The target was the bacterial tRNA-specific adenosine deaminase.

Target sequence: MNKVKDDIYWMYKAIEQAHKAQEIGEIPVGAVLVVDNKIIAKGWNHSIIDNDPTAHAEIMALRKGGKHLQNYRLLDATLYITLEPCVMCAGAIVHSRVKRVVYGASDLKTGAAGSFIDILQHPGMNHKVEITSGVLGEECSQLLSQFFKMRRAEKKQLKKQKNSPVLVSTEQATKE

Starting minibinder: SREELIRQLRKLLEQLKIEIIWQEDDVFMAENFMENGGPKEEYENAKEDLEWFRSRYKQVYKELQEALQ

This is the structural model for those sequences.
Amino acid sequence: MNKVKDDIYWMYKAIEQAHKAQEIGEIPVGAVLVVDNKIIAKGWNHSIIDNDPTAHAEIMALRKGGKHLQNYRLLDATLYITLEPCVMCAGAIVHSRVKRVVYGASDLKTGAAGSFIDILQHPGMNHKVEITSGVLGEECSQLLSQFFKMRRAEKKQLKKQKNSPVLVSTEQATKE
Amino acid sequence: SREELIRQLRKLLEQLKIEIIWQEDDVFMAENFMENGGPKEEYENAKEDLEWFRSRYKQVYKELQEALQ
Repeated sequence: MNKVKDDIYWMYKAIEQAHKAQEIGEIPVGAVLVVDNKIIAKGWNHSIIDNDPTAHAEIMALRKGGKHLQNYRLLDATLYITLEPCVMCAGAIVHSRVKRVVYGASDLKTGAAGSFIDILQHPGMNHKVEITSGVLGEECSQLLSQFFKMRRAEKKQLKKQKNSPVLVSTEQATKE
Repeated sequence: SREELIRQLRKLLEQLKIEIIWQEDDVFMAENFMENGGPKEEYENAKEDLEWFRSRYKQVYKELQEALQ
């Protein structure tokens, strides 16, 4: 019999998705949606590449989860997210009826699962989501540190490219 | 040729404009990270990078105007 995997195991899977966002220049937020000890959907940030202000990791995972279950109500699902969800994503999470959210790093400025505001447990909402916070919190916070480090190296190369004299490449670009 | 220079300058300006949008997002994210206990240096570095790209945009814009004269 396979042992039931714990929150740490699933948060590592969400971190894998955050790395995919980082690889394409997105903010490194990742999410996995788990039902019955299986990942049914994965998501990572797509806002820049898709030109979509709503394409957060959570939203992407929820959409794919709905398609997988053929049901927009995700009643038995646990959503693992590397960063505390914002107000937009918290609203979507409530609408999806997920059972539980597990997040890694807190977002004191914009987080809506207990930091800035608590939408997931707000008494006015028609569904209450169980919350577990801080799972691999320091490692999830280090995703941002690693992202900025990689961005510095990438920006140095980009600055070199964008600082080059345009005239140097003109003869090679004009073919008859 | 002057026409090819103008095309390349316009292309570079478009690329820089897109990059400035991404740099602004980096500044926002780095500020948020700092407020969550992250290092202040990431925020300061992001601001310096944004100013570099804005400055480069202005420089390339001036070069384009000179080429159009």

All structures and effects described here were computed, and none was confirmed by experiment.

The first trial, E31R, reversed the charge of a glutamate on the binder's first helix that formed a salt bridge with target K109. Predicted binding was essentially unchanged, and E31 stayed. The arginine put a positive charge beside that lysine at no evident cost, so the bridge probably contributed little.

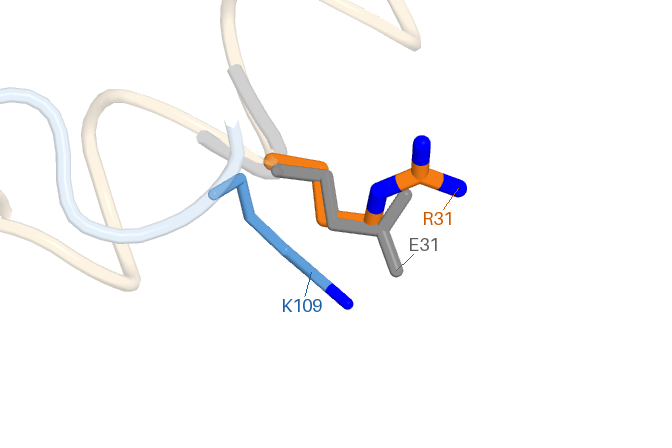
E31R with target K109, showing the old side chain in gray, the new one in orange and the target residue in blue. Each close-up shows one of several predicted models, with close polar atoms joined by dashes; some don't hold up in repeat predictions, and the text doesn't count them.

L12G+A30D altered the first helix where L12 grazed target K162 and V166 and where A30 lay against target F148. The pair was predicted to diminish binding and was dropped. No reliable bound arrangement emerged. Glycine may have loosened the helix, or a carboxylate may have been unwelcome against the aromatic ring.

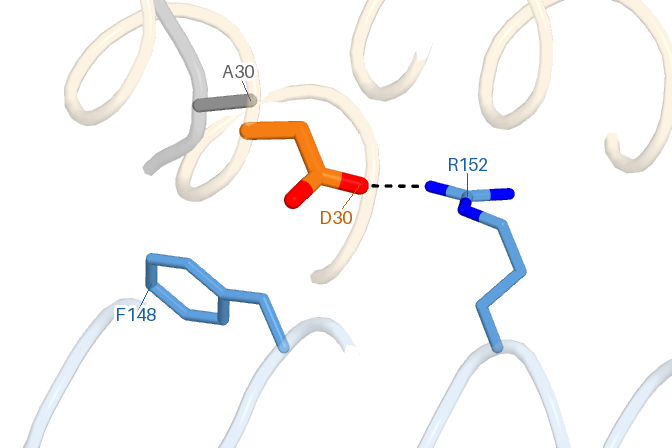
A30D with target F148 and R152.

N36S shortened a first-helix residue that hydrogen-bonded to the target backbone at S106 and L108 and rested on L108. The variant was a better predicted binder and became the parent sequence. Serine preserved the backbone bonds, while binder N32 gained a hydrogen bond to target T110 and binder W22 reached target I49. The smaller side chain may have let the helix settle more comfortably against the loop.

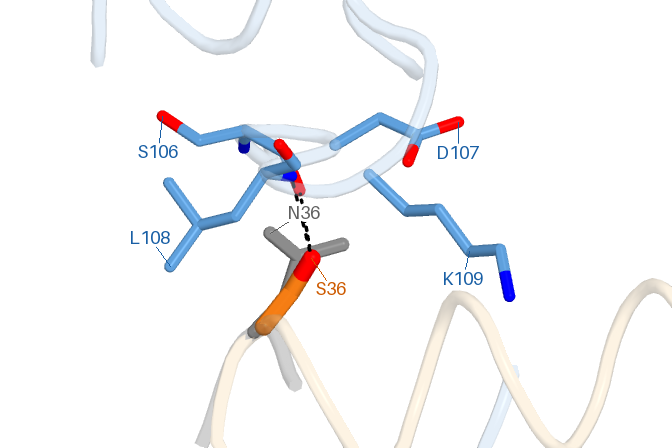
N36S with target S106, D107, L108 and K109.

Next, Q23D replaced a glutamine in the middle of the first helix that lay against target K155 and hydrogen-bonded to it. This change was predicted to boost binding and was carried forward. Aspartate made a salt bridge with K155, as did binder E19, while binder D26 and D49 lost theirs to that lysine. Despite the reshuffling, an extra negative charge probably suited this strongly basic target helix.

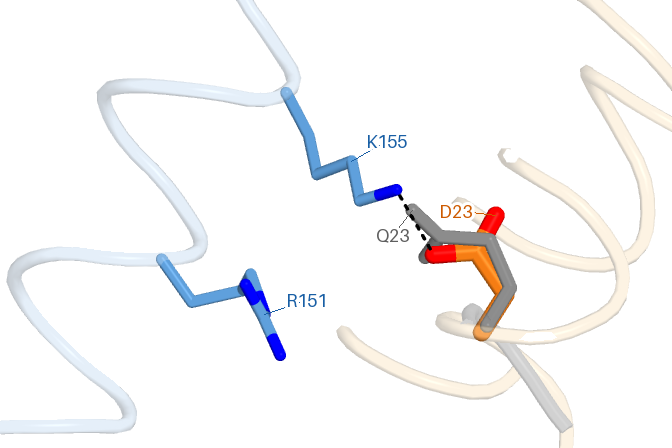
Q23D with target R151 and K155.

Q59K changed a second-helix residue that had no lasting contact with the target. It made no appreciable difference to predicted binding, and the parent sequence stood. Lysine found no stable partner either, which was the likely reason.

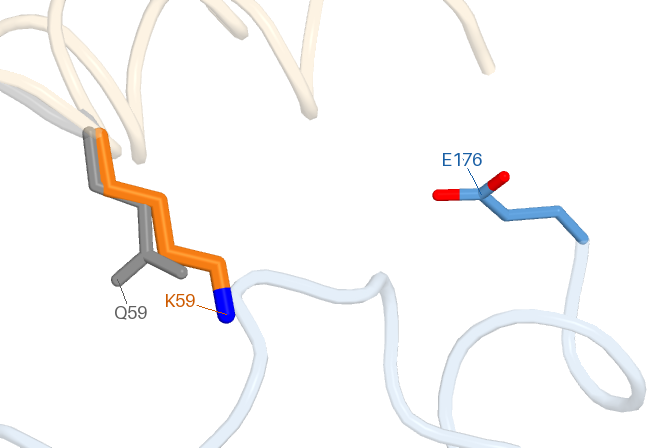
Q59K with target E176.

D23W+D49Y put aromatics in place of an aspartate on each helix. Binder D23 had formed a salt bridge with target K155, while binder D49 touched that lysine and paired with target K159. The result was a far poorer predicted binder and was discarded. It could not be placed on the target with confidence. Lost charge complementarity and added bulk were both plausible causes, and neither change could be blamed alone.

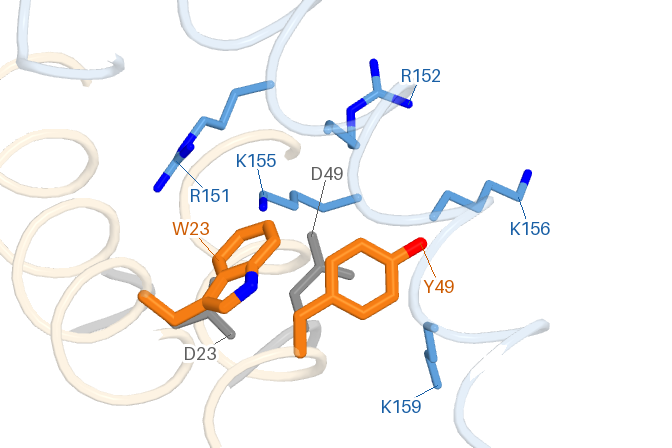
D23W+D49Y with target R151, R152, K155, K156 and K159.

In W22E+W52Y, both binder tryptophans were replaced. W22, on the first helix, had covered target G25, E26, I48 and I49, and W52, on the second, lay along target K159, K162 and N163. Together the changes were predicted to diminish binding, so the tryptophans stayed. Glutamate left the W22 patch to pair with target R151 and K155, tyrosine reached only K159, and binder L12, Q15 and L16 lost their packing against target K162. The new salt bridges apparently did not make up for the lost surface contact.

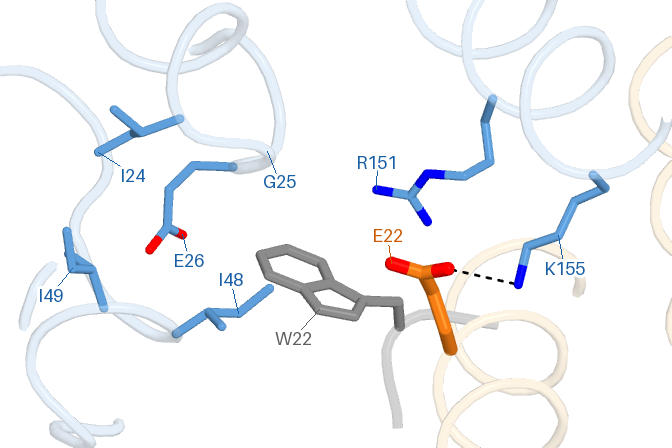
W22E with target G25, E26, I48, I49, R151 and K155.

Q59E returned to the second-helix glutamine that lacked a regular target partner. Predicted binding held level, and the change was not kept. Glutamate made no persistent contact, and with either charge tolerated, this position seemed to lie outside the working interface.

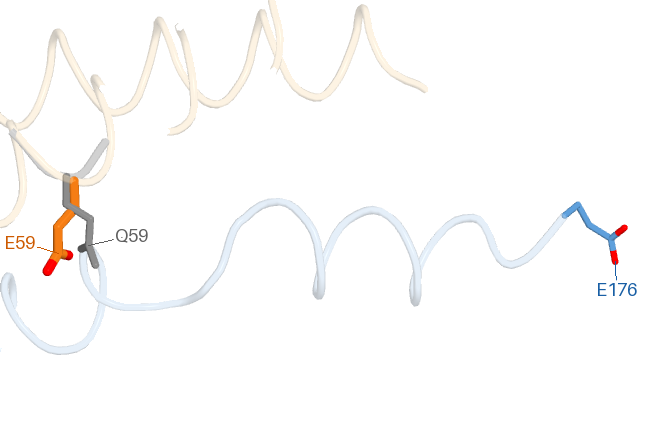
Q59E with target E176.

The following trial, M29Y, exchanged a first-helix methionine that rested on target I27. It gave a better predicted binder, which became the parent sequence. Tyrosine touched the same isoleucine, and binder D25 now sat near the like charge of target E26, so the contacts did not explain the gain. A rigid ring may simply have filled the space better.

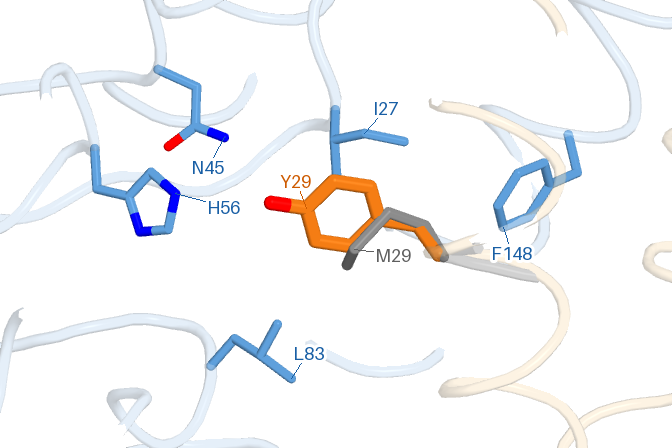
M29Y with target I27, N45, H56, L83 and F148.

D23E+F53Y lengthened the acid paired with target K155 and added a hydroxyl to a second-helix ring nestled against target K155, L158 and K159. This variant was a poorer predicted binder and was set aside. E23 bridged to target R151 and K155, and further salt bridges appeared elsewhere, but Y53 only skimmed its former partners and binder E19 lost its bridge to K155. Looser packing may have outweighed the added ion pairs, although the changes were not tested separately.

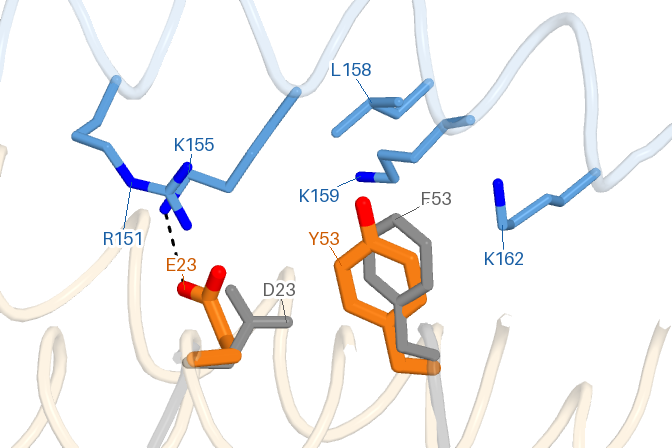
D23E+F53Y with target R151, K155, L158, K159 and K162.

E19D+A30R+E31H fell entirely on the first helix. E19 had paired with target K155 and touched L158, A30 sat on target F148, and E31 bridged to target K109. The combination was predicted to diminish binding sharply and was rejected. There was no trustworthy complex to inspect. Both trials that put a larger, charged residue at binder position 30 fared badly, which suggested a tight, nonpolar site, but each carried other changes too.

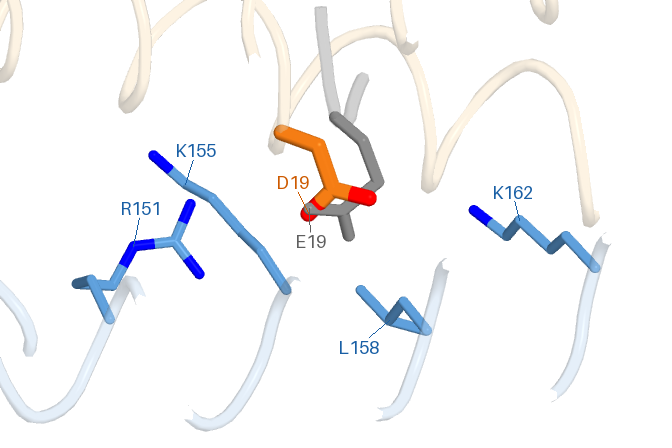
E19D with target R151, K155, L158 and K162.

W22Y+D25N changed the tryptophan spanning target G25, E26, I48 and I49, along with an aspartate one turn away that touched I48 and lay near the negative charge of target E26. Predicted binding stayed about the same, and neither change was adopted. Both new residues contacted only I48. Relief of the repulsion might have offset the smaller ring's reduced reach, or both effects might have been minor.

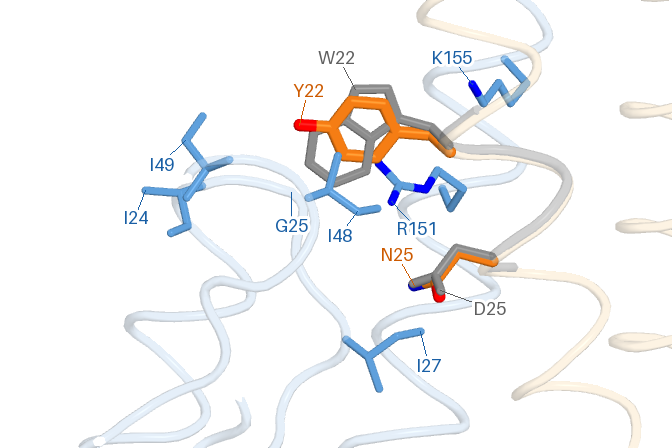
W22Y+D25N with target I24, G25, I27, I48 and I49.

D25N+E42L combined the same neutralization with replacement of a second-helix glutamate that leaned on target F148. This pair was predicted to boost binding, and both changes entered the parent sequence. N25 held on to target I48 without the charge conflict, while L42 contacted target S145 as well as F148. Leucine was plausibly a better neighbor for the ring, and the repulsion was now relieved with binder W22 intact, so either change could have helped.

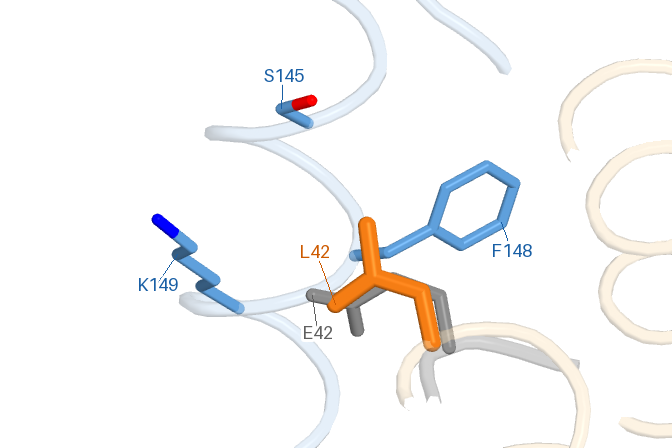
E42L with target S145, F148 and K149.

Near the binder's N-terminus, L5K replaced a leucine in contact with target L167. The variant was neither a better nor a poorer predicted binder, and leucine remained. Lysine lay against target V168 instead, suggesting a forgiving edge of the interface.

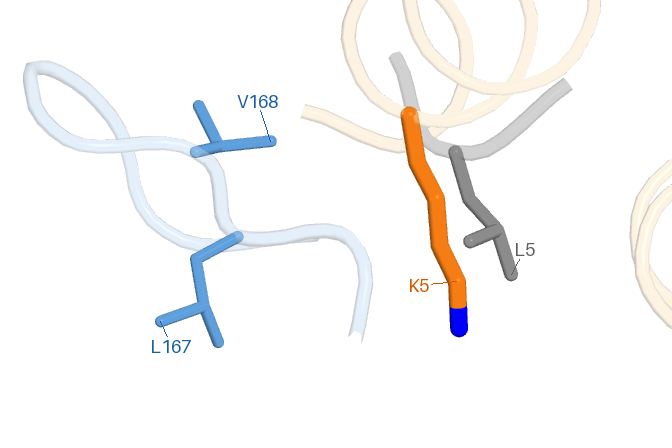
L5K with target L167 and V168.

E19V+R56L removed a charge from each helix. E19 had bridged to target K155, while R56 hydrogen-bonded to the backbone of target K162 and touched N163. Predicted binding hardly moved, so the parent sequence was retained. Valine met target L158 and leucine met K162, and these nonpolar contacts may have compensated for the polar ones lost.

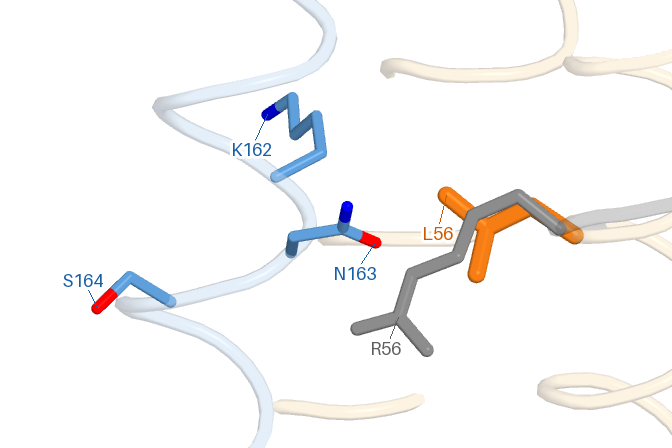
R56L with target K162, N163 and S164.

K11I+N45D changed a first-helix lysine with no consistent target contact and a second-helix asparagine lying against target R152. The effect on predicted binding was negligible, and the pair was not carried forward. I11 remained unengaged, while D45 added a salt bridge to R152. An ion pair there may have barely repaid the cost of shedding water.

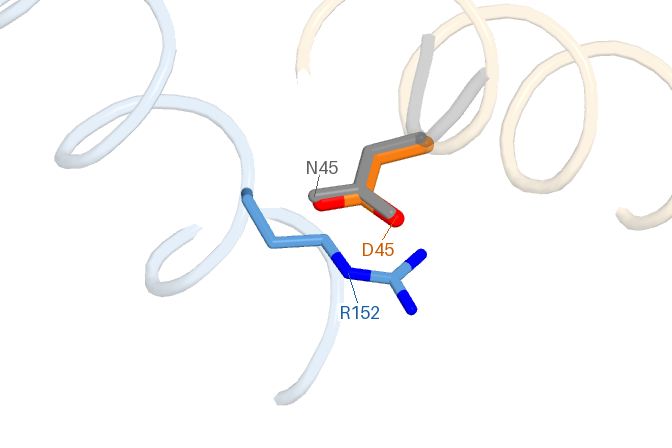
N45D with target R152.

Q15E+D26E+F33H ran along the first helix. Q15 had hydrogen-bonded to target K162, D26 paired with target R151, and F33 sat among target S141, L144, S145 and F148. The variant was a better predicted binder and became the parent sequence. E15 formed a salt bridge with K162, the longer binder E26 bridged to R151 and K155 while touching F148, and H33 kept most of the ring's packing and hydrogen-bonded to S145. Binder E19 and D23 switched from target K155 to R151. Better charge pairing and a ring able to hydrogen-bond could both have contributed, but no single change could be credited.

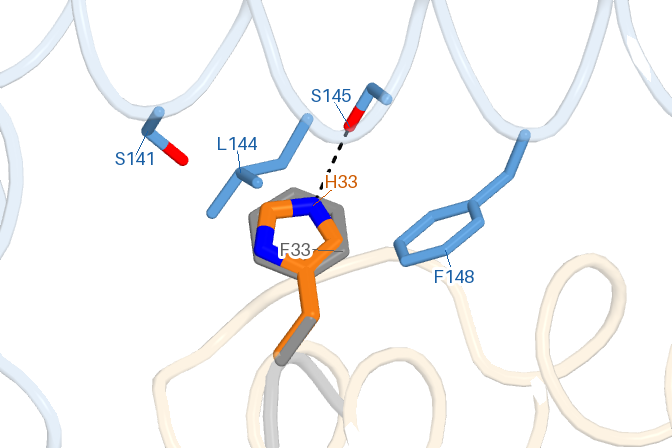
F33H with target S141, L144, S145 and F148.

That variant, carrying Q15E+Q23D+D25N+D26E+M29Y+F33H+N36S+E42L, was the best overall. It was a far better predicted binder than the starting design, and its interface was modelled with confidence.

Final sequence: SREELIRQLRKLLEELKIEIIWDENEVFYAENHMESGGPKELYENAKEDLEWFRSRYKQVYKELQEALQ

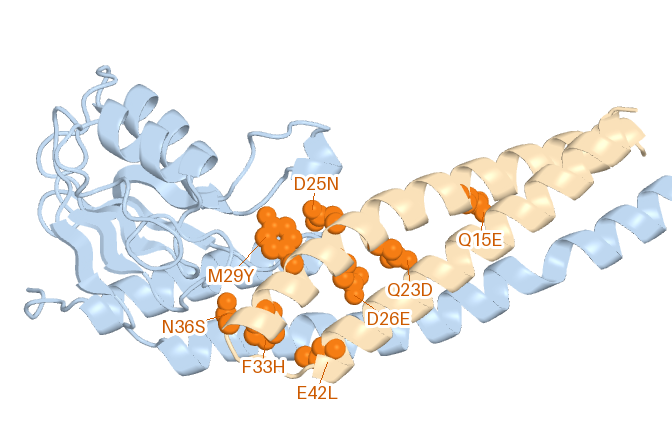
The final complex, with the target in pale blue, the binder in pale orange and the side chains that differ from the start as orange spheres.

Overall, the predictions favored an acidic binder face along the target's basic helix, with binder positions 15, 19, 23, 26, 48 and 49 meeting target R151, R152, K155, K159 and K162. Aspartate at 23 had the most direct support. Around target F148, they favored a binder with a small alanine at 30, a ring at 33 and leucine at 42, though these were only varied alongside other changes. Binder aromatics supplied much of the remaining contact: W22 on target I48 and I49, Y29 on target I27, and W52 and F53 around target K159. The best design also had a neutral residue at binder position 25, near target E26, and a small hydrogen-bonding serine at 36 against the backbone of target L108.

The poorer predicted binders carried charged residues at binder position 30, had aromatics in place of the acids at 23 and 49, or gave up aromatic packing at 22, 52 or 53, even when they gained salt bridges. Binder positions 5, 11, 31, 45 and 59 tolerated substitution without benefit, as did 19 and 56 when made nonpolar together. Added charge pairing was therefore favored only at some sites, and only with the surrounding packing preserved.